The target is heat shock protein 70 from a flowering plant (Mesangiospermae), a chaperone that helps other proteins fold. The sequence used here may be just one domain of it.

Target sequence: MVAVTPLSLGYENMNGDMSAMIPKNTTIPTKIEREVTTFQDNQTSVGIYVLEGERTRAKDDNFLGEFTLDGFPPDLRGVPVINIHFDIDANGILNASAEDKTTGQKKKITITRGTLLKEEIEKMLLEAKKYKSEDEEHKKKVKAKNALEN

The site consists mostly of strands and neighbouring loops, with a mix of polar, charged and hydrophobic side chains. The binder is a nanobody of 124 residues that meets it through the loops CDR1, CDR2 and CDR3.

Starting design: QVQLQESGGGLVQTGGSLRLSCKASGRTSDIRLMAWSRQAPGKQREFVASITWRTGTTYYSGSVKGRFTVSRDNAKETVYLQMNDLKPEDSAVYYCAAKVGGIWDVYGLDYDYWGRGTQVTVSS

Predicted starting complex, target first:
Amino acid sequence: MVAVTPLSLGYENMNGDMSAMIPKNTTIPTKIEREVTTFQDNQTSVGIYVLEGERTRAKDDNFLGEFTLDGFPPDLRGVPVINIHFDIDANGILNASAEDKTTGQKKKITITRGTLLKEEIEKMLLEAKKYKSEDEEHKKKVKAKNALEN
Amino acid sequence: QVQLQESGGGLVQTGGSLRLSCKASGRTSDIRLMAWSRQAPGKQREFVASITWRTGTTYYSGSVKGRFTVSRDNAKETVYLQMNDLKPEDSAVYYCAAKVGGIWDVYGLDYDYWGRGTQVTVSS
């Protein structure tokens, strides 16, 4: 028997969108990491919203948990290196964490899977399909906005 | 859109207490973090306290830690700042702020919506 994640797992990015770390139908166990950084000078914390789902906007996906990494030293925006780790074991338990590469400070949340019924998973998949055009249009707006502001 | 309305400011003697309220309205389900900041005349706005909207975790500036308490009433969609042992240095306009979506700094001043402020004056 091959166990997979039935939905994507990820976090809310600075645009208010889902950034998938582990795509749907990924064989477990698995580990994924990604580097992020600060968006403000002298920022000493970062809050992470952990999500499950297939919708582009974070508000339309399932909230799984929240944690904050804080206490890293102030620096210019974009300079700190923070690794986000998503680690899902064979039992479907998700460990989401963030680590400041400079200080080694780390914060973790453990999320026990199995809270969604099969019907709820199927509903999420149907809604992602139903709203695909709207979600793609939002992605285009975010891309155009980021290009104009950079 | 989110609208924020502060209340509860006023004049109080050194050592006294005040409780500020901030009522949130509009699309409050989008809120991730609520915060209090303050600004005295001729000074920069400074962070006071924040509270995560969904989980209720609180953060404080060093200047107010142990004296101020931020809290939330989910049913009323209201955030409070209980200010005890007030000092003349705490005199300022106090602003409520909300961050909707995205990534946030629990100690920062980067907020999407701001209230109009409420004056707190601490007399000697």
């Amino acid at each position: 028997m091959v166990a997979v994640t039935p939905l994507s797992l990820g976090y809310e990015n600075m645009n208010g969108d889902m950034s998938a770390m582990i795509p749907k139908n990924t064989t477990i166990p698995t580990k994924i990491e990604r580097e992020v950084t600060t968006f403000q000078d002298n920022q000493t914390s970062v809050g992470i919203y952990v999500l499950e789902g297939e919708r582009t906007r974070a508000k339309d996906d399932n909230f799984l948990g929240e944690f904050t990494l804080d206490g890293f030293p102030p620096d210019l925006r974009g300079v700190p290196v923070i690794n986000i780790h998503f680690d899902i074991d064979a039992n479907g338990i998700l460990n989401a964490s963030a680590e400041d590469k400079t200080t080694g400070q780390k914060k973790k949340i453990t999320i026990t899977r199995g809270t969604l019924l099969k019907e709820e998973i199927e509903k999420m998949l149907l809604e992602a399909k139903k709203y695909k055009s709207e979600d793609e249009e939002h992605k285009k707006k975010v891309k155009a906005k980021n290009a104009l502001e950079n | 859109q989110v609208q924020l309305q502060e209340s509860g400011g006023g004049l109080v003697q050194t050592g006294g207490s005040l409780r500020l309220s901030c009522k949130a309205s509009g699309r409050t389900s989008d809120i991730r973090l609520m915060a209090w900041s303050r600004q005295a005349p001729g000074k920069q706005r400074e962070f006071v306290a924040s509270i995560t909207w969904r989980t209720g975790t609180t953060y404080y500036s060093g200047s107010v830690k142990g004296r101020f308490t931020v809290s939330r009433d989910n049913a009323k969609e209201t955030v409070y700042l209980q200010m005890n042992d007030l000092k003349p240095e705490d005199s300022a306009v106090y602003y409520c702020a909300a961050k909707v979506g995205g990534i946030w700094d629990v100690y920062g001043l980067d907020y999407d919506y701001w209230g109009r402020g409420t004056q707190v004056t601490v007399s000697s």

Numbering runs sequentially along each chain and follows no antibody scheme. All structures and outcomes here are computed rather than measured, so real binding may differ. Each trial makes its swaps on the template, the best design so far, and is compared with it.

## Trial 1: positions 32, 59 and 107

What does R32S+Y59V+Y107L, one swap in each CDR, do to the starting design?

Prediction: The result is a far poorer predicted binder, and the template stays. In the template, binder Arg32 forms a salt bridge with target Glu12 and rests against target Tyr49. Binder Tyr59 and Tyr107 hydrogen-bond to target Thr68 and Asp70 respectively. The swaps remove the charge and both tyrosine hydroxyls, and the variant cannot be placed reliably. No single swap can be blamed.

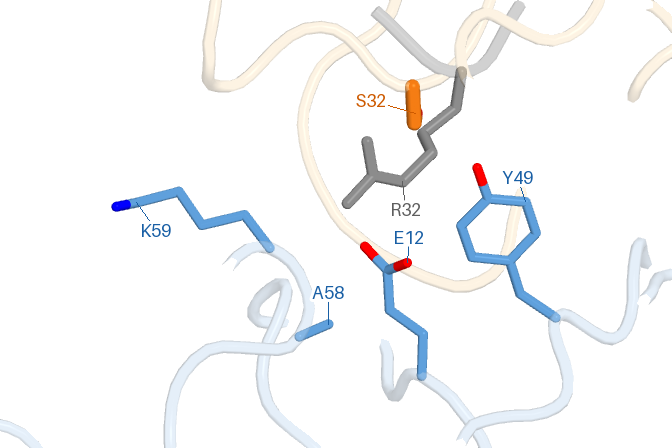
R32S near target Glu12, Tyr49 and Lys59, with the old side chain in gray, the new one in orange and target residues in blue. In every panel, a dashed line is a polar contact in that particular model; some don't hold up in repeat predictions, and the text doesn't count them.

## Trial 2: positions 55, 102 and 107

How does T55V+G102S+Y107W, in CDR2 and CDR3, fare?

Prediction: It is a much poorer predicted binder and is dropped. Binder Thr55 hydrogen-bonds to target Glu66, which a valine side chain cannot do. Binder Gly102 bonds through its backbone to target Glu12, and serine may crowd that approach. Tryptophan keeps position 107 aromatic but lacks the hydroxyl suited to target Asp70. With no dependable structure for the variant, these explanations are tentative.

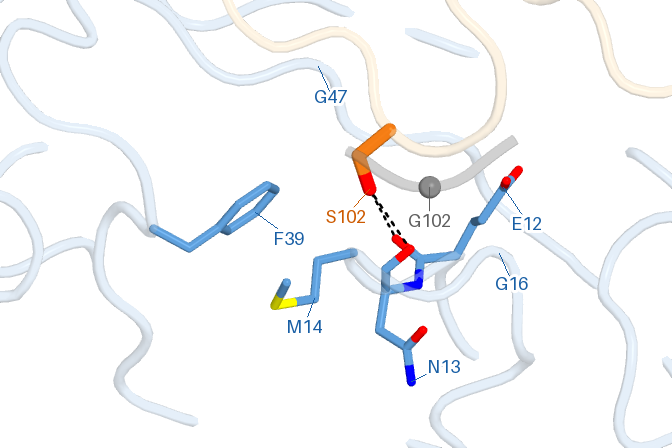
G102S beside target Glu12, Asn13 and Met14.

## Trial 3: position 107

What happens with Y107L alone?

Prediction: This single CDR3 swap gives a far poorer predicted binder, so the template is unchanged. Binder Tyr107 lies against target Ser45 and Asp70 and hydrogen-bonds to the latter. With leucine, the nanobody finds no convincing position. The likely reason is that this polar patch suits a ring tipped with a hydrogen-bond donor, whereas leucine is shorter and purely hydrocarbon.

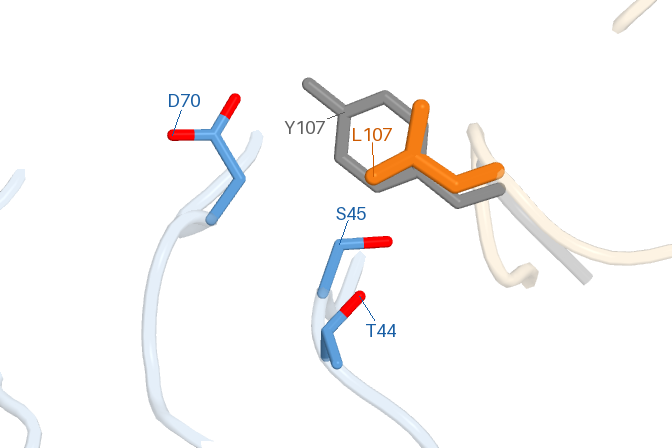
Y107L with target Thr44, Ser45 and Asp70.

## Trial 4: position 105

What is the effect of D105F in CDR3?

Prediction: A much poorer predicted binder results, and aspartate stays. Binder Asp105 touches target Gln43 and hydrogen-bonds to target Ser45. Phenylalanine cannot make that side-chain bond and brings a bulky, oily ring to polar neighbours. Either problem could explain why the modelled complex becomes uncertain.

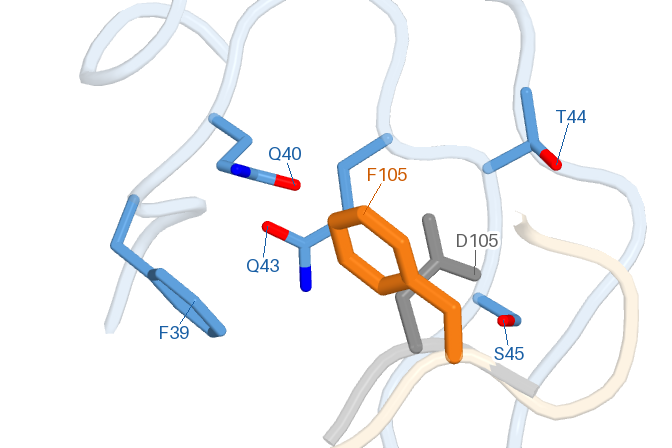
D105F near target Gln40, Gln43 and Ser45.

## Trial 5: positions 102 and 107

How does the CDR3 pair G102A+Y107T compare with the template?

Prediction: The pair makes a far poorer predicted binder and is set aside. Alanine adds a methyl where binder Gly102 bonds to target Glu12. Threonine has a hydroxyl, but is probably too short to reach target Asp70 as binder Tyr107 does. No trustworthy arrangement emerges, and the two effects cannot be separated.

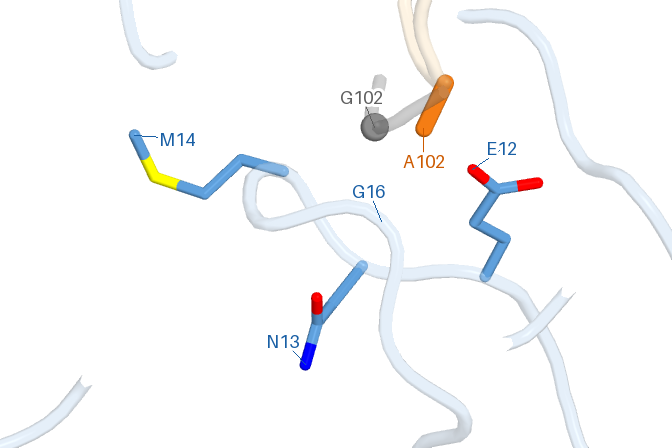
G102A with target Glu12, Asn13, Met14 and Gly16.

## Trial 6: positions 102 and 110

What comes of G102Y+D110V, both in CDR3?

Prediction: This is a poorer predicted binder, and the template holds. Binder Tyr102 leans on target Asn13 and Met14, but glycine's bond to target Glu12 is gone. Binder Val110 gives up aspartate's hydrogen bond to target Gln40 and finds no lasting partner. Binder Ile103 also loses target Phe39, and binder Trp104 loses its backbone pairing with target Gly47, suggesting that the new ring displaces the loop.

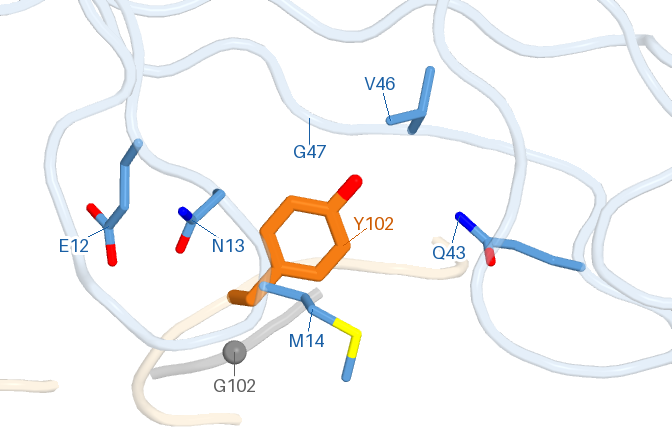
G102Y, with the old binder laid onto the new pose, near target Glu12, Asn13, Met14 and Gly47.

## Trial 7: positions 55 and 110

Where does T55S+D110N, in CDR2 and CDR3, leave the design?

Prediction: It is a comparable predicted binder, and the swaps are not kept. Binder Ser55 retains the hydrogen bond to target Glu66 but loses threonine's contact with target Phe63. Binder Asn110 bonds to target Gln40 as aspartate does, so the charge seems dispensable. Binder Arg54 gains a hydrogen bond to target Tyr49.

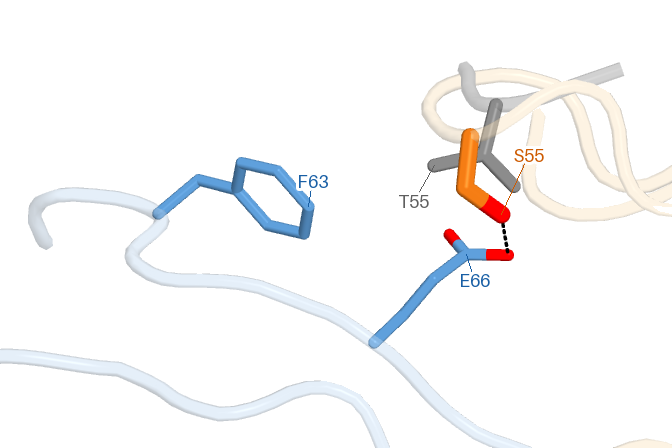
T55S beside target Phe63 and Glu66.

## Trial 8: position 104

What does W104F do in the middle of CDR3?

Prediction: It yields a better predicted binder, which becomes the template. Like tryptophan, binder Phe104 sits against target Gly47 and Tyr49 and pairs its backbone with that glycine. The differences lie nearby. Binder Arg32 gains packing against target Glu12 and a backbone hydrogen bond to target Tyr49, while binder Gly102 trades its bond to target Glu12 for backbone pairing with target Asn13. The smaller ring may let its neighbours settle more closely.

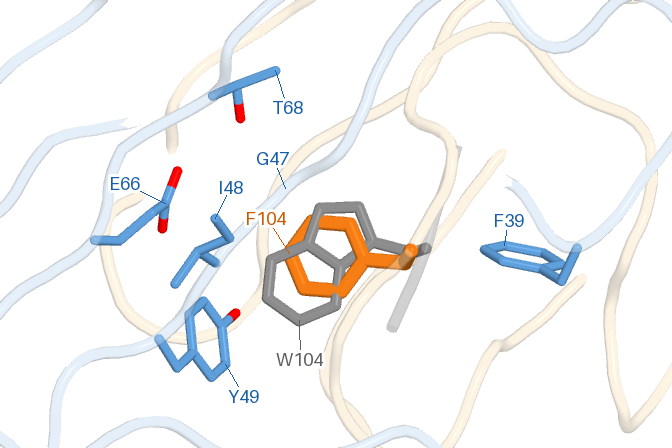
W104F among target Gly47, Ile48, Tyr49 and Glu66.

## Trial 9: positions 54, 101 and 103

How does the template respond to R54Y+G101V+I103F, in CDR2 and CDR3?

Prediction: The variant is a better predicted binder, and all three swaps are carried forward. Binder Phe103 keeps isoleucine's contacts with target Tyr11, Asn13, Met14 and Phe39 and reaches target Val36 and Val46, though a backbone bond to target Gly47 disappears. Binder Val101 rests on target Met14 and Gly16, which glycine only grazes. Binder Tyr54 stays on target Phe63 and exchanges target Tyr49 for Glu66. Fuller hydrophobic packing plausibly helps, but the credit belongs to the set.

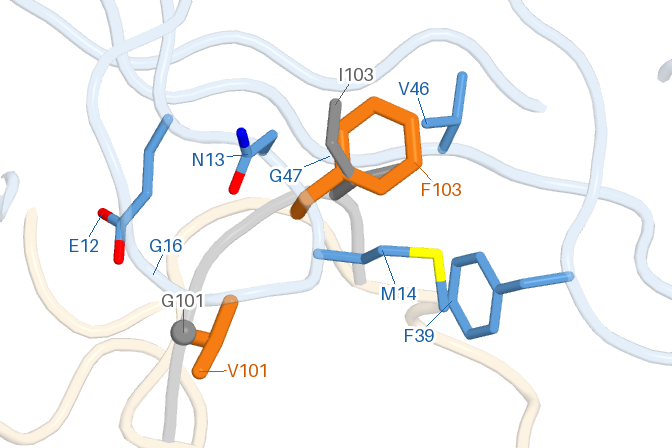
I103F+G101V with target Met14, Gly16, Phe39 and Val46.

## Trial 10: position 31

What follows from I31Y in CDR1?

Prediction: The design is neither a better nor a poorer predicted binder, so isoleucine remains. Binder Ile31 and Tyr31 both merely brush target Tyr49. The position appears too peripheral for the larger ring to matter.

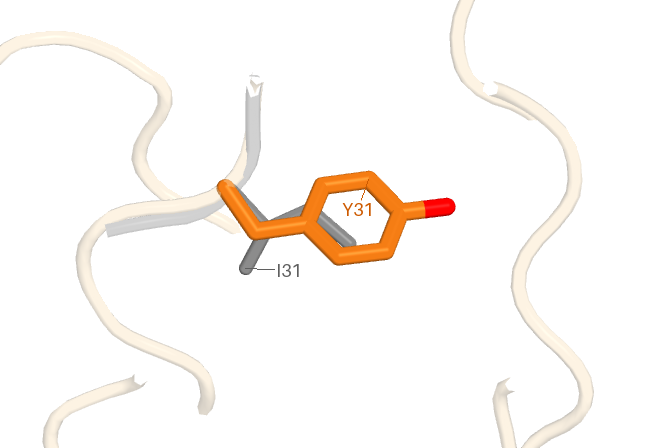
I31Y, with no target residue close enough to be drawn.

## Trial 11: position 103

How does F103G in CDR3 turn out?

Prediction: Glycine makes a poorer predicted binder, and the template keeps its ring. Binder Phe103 fits among target Tyr11, Asn13, Met14, Val36, Phe39 and Val46. Binder Gly103 instead makes backbone hydrogen bonds to target Gln43 and Gly47, while binder Asp110 leaves target Phe39 and bonds to target Gln40. These polar links apparently cannot make up for vacating a largely hydrophobic pocket.

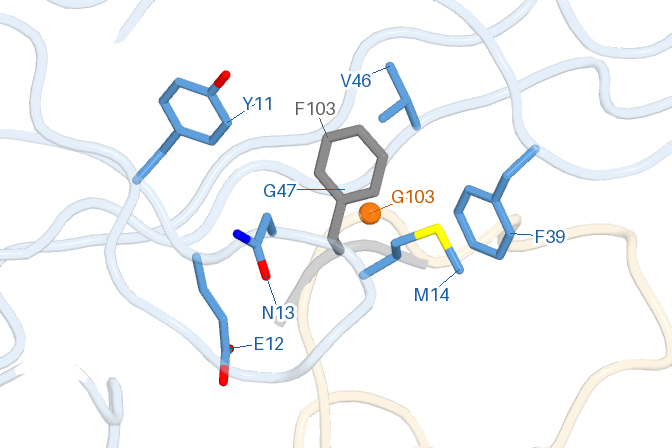
F103G near target Tyr11, Met14, Phe39 and Val46.

## Trial 12: positions 102, 105 and 110

What is the outcome of G102L+D105A+D110V, all in CDR3?

Prediction: Together they give a far poorer predicted binder and are discarded. In the template, the backbone of binder Gly102 bonds to target Glu12 and Tyr49, a close approach that leucine may obstruct. Alanine removes the group through which binder Asp105 bonds to target Ser45, and valine replaces binder Asp110 beside target Phe39 and Gln40. The variant's placement is too uncertain to show which matters most.

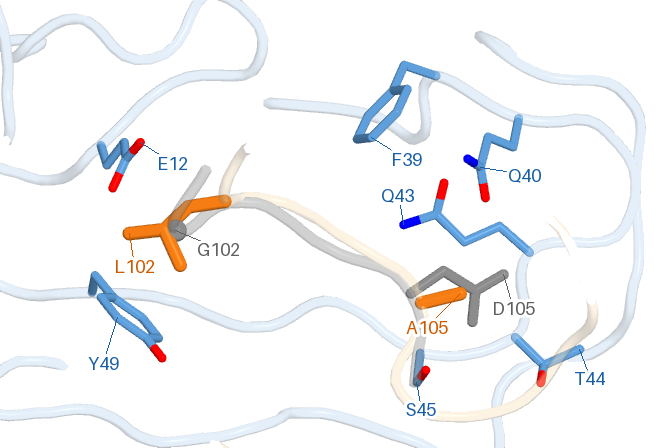
G102L+D105A with target Glu12, Gln43, Ser45 and Tyr49.

## Trial 13: position 27

What does R27W in CDR1 bring?

Prediction: An about equally good predicted binder results, and the template stands. Binder Arg27 lies near target Lys59, another positive charge. Tryptophan removes that pairing but makes no consistent contact of its own, suggesting that any repulsion here costs little.

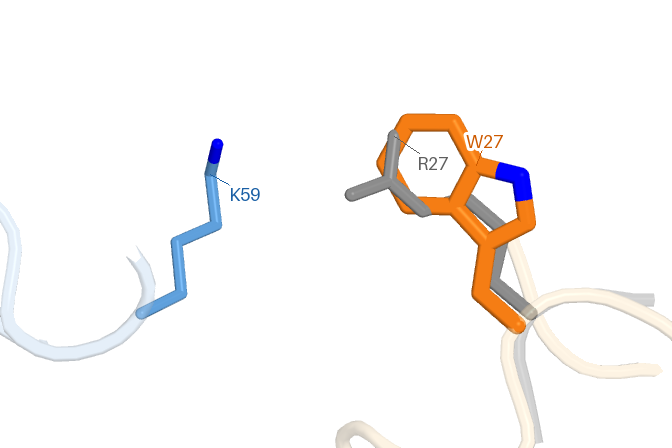
R27W near target Lys59.

## Trial 14: positions 55 and 110

How does T55Y+D110N, in CDR2 and CDR3, perform?

Prediction: It is a better predicted binder and takes over as the template. Binder Thr55 offers only a hydrogen bond to target Glu66. Tyrosine bonds to that residue through the backbone and spreads across target Phe63, Gly65, Glu66 and Ile109. Binder Asn110 touches target Phe39 and Gln40 just as aspartate does. Elsewhere, binder Arg32 and Tyr59 gain contacts with target Tyr49 and Thr68, while binder Phe103 and Phe104 lose target Tyr11 and Glu66. The broad ring is the likelier contributor, though neither swap is tested alone.

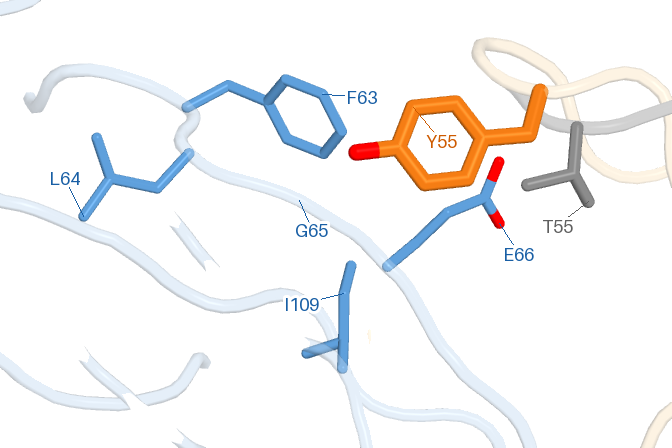
T55Y beside target Phe63, Gly65, Glu66 and Ile109.

## Trial 15: positions 32 and 59

What happens with R32S+Y59M, in CDR1 and CDR2?

Prediction: The design becomes a much poorer predicted binder, and neither swap is kept. Binder Arg32 has a salt bridge to target Glu12 and lies along target Tyr49, while binder Tyr59 covers target Thr68. Serine lacks arginine's reach and charge, and methionine replaces a flat ring with a flexible chain. As in trial 1, which changes both positions too, no reliable complex emerges. Either loss could be responsible.

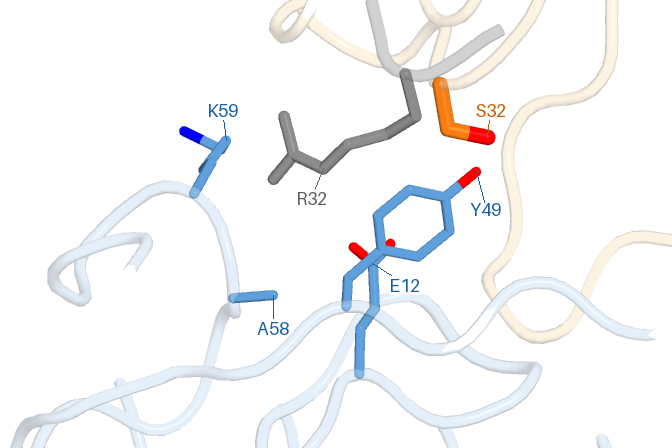
R32S with target Glu12, Tyr49, Ala58 and Lys59.

## Trial 16: positions 103, 104 and 107

What does F103Y+F104Y+Y107L do in CDR3?

Prediction: This is a far poorer predicted binder, leaving the template in place. Binder Tyr103 and Tyr104 keep the phenylalanines' contacts and add hydrogen bonds, to the backbone of target Thr37 and to target Glu66 respectively. Binder Leu107, however, loses target Asp70 and only skims target Thr44 and Ser45, and binder Arg32 loses its backbone bond to target Tyr49. Trial 3 makes Y107L the main suspect, although burying new hydroxyls may also carry a cost.

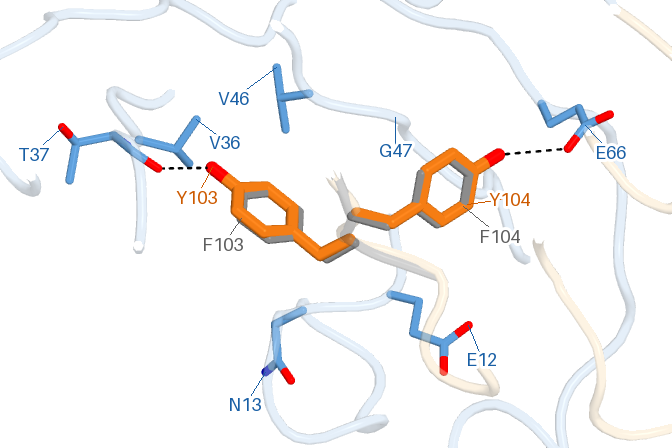
F103Y+F104Y near target Val36, Thr37, Gly47 and Glu66.

## The final design

The best design is the template from trial 14, carrying R54Y+T55Y+G101V+I103F+W104F+D110N. It is a far better predicted binder than the start, and its interface is modelled with confidence.

Final sequence: QVQLQESGGGLVQTGGSLRLSCKASGRTSDIRLMAWSRQAPGKQREFVASITWYYGTTYYSGSVKGRFTVSRDNAKETVYLQMNDLKPEDSAVYYCAAKVVGFFDVYGLNYDYWGRGTQVTVSS

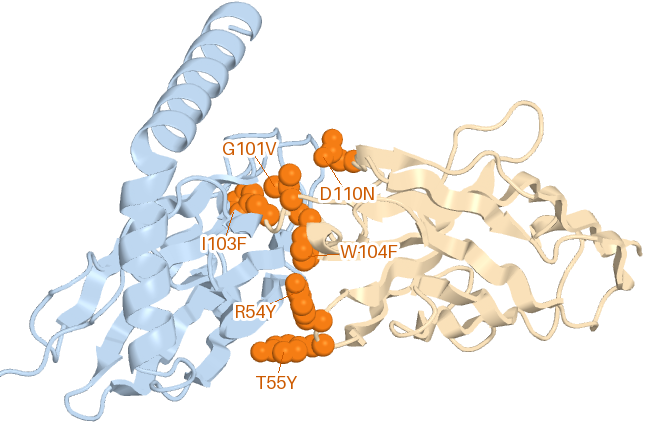
The whole final complex, with the target in pale blue, the binder in pale orange and side chains that differ from the start as orange spheres.

## What does this target want from a binder?

The predictions favor an interface centred on CDR3. Binder Phe103 fills the hydrophobic pocket around target Met14, Val36, Phe39 and Val46. At binder position 104, phenylalanine is preferred to tryptophan over target Gly47 and Tyr49. The adjoining polar patch favors hydrogen-bonding side chains: binder Asp105 for target Ser45, and binder Tyr107 for target Asp70.

Evidence from combined swaps also favors binder Tyr54 and Tyr55 around target Phe63, binder Val101 against target Met14, binder Arg32 opposite target Glu12, and binder Tyr59 on target Thr68. Glycine looks safest at binder position 102, where the backbone makes the bonds. Binder position 110 accepts aspartate or asparagine, and the swaps tried at 27 and 31 matter little.

The predictions argue against emptying the hydrophobic pocket or putting oily side chains at binder positions 105 and 107. Less certainly, they disfavor adding a side chain at 102 or removing the charge at 32.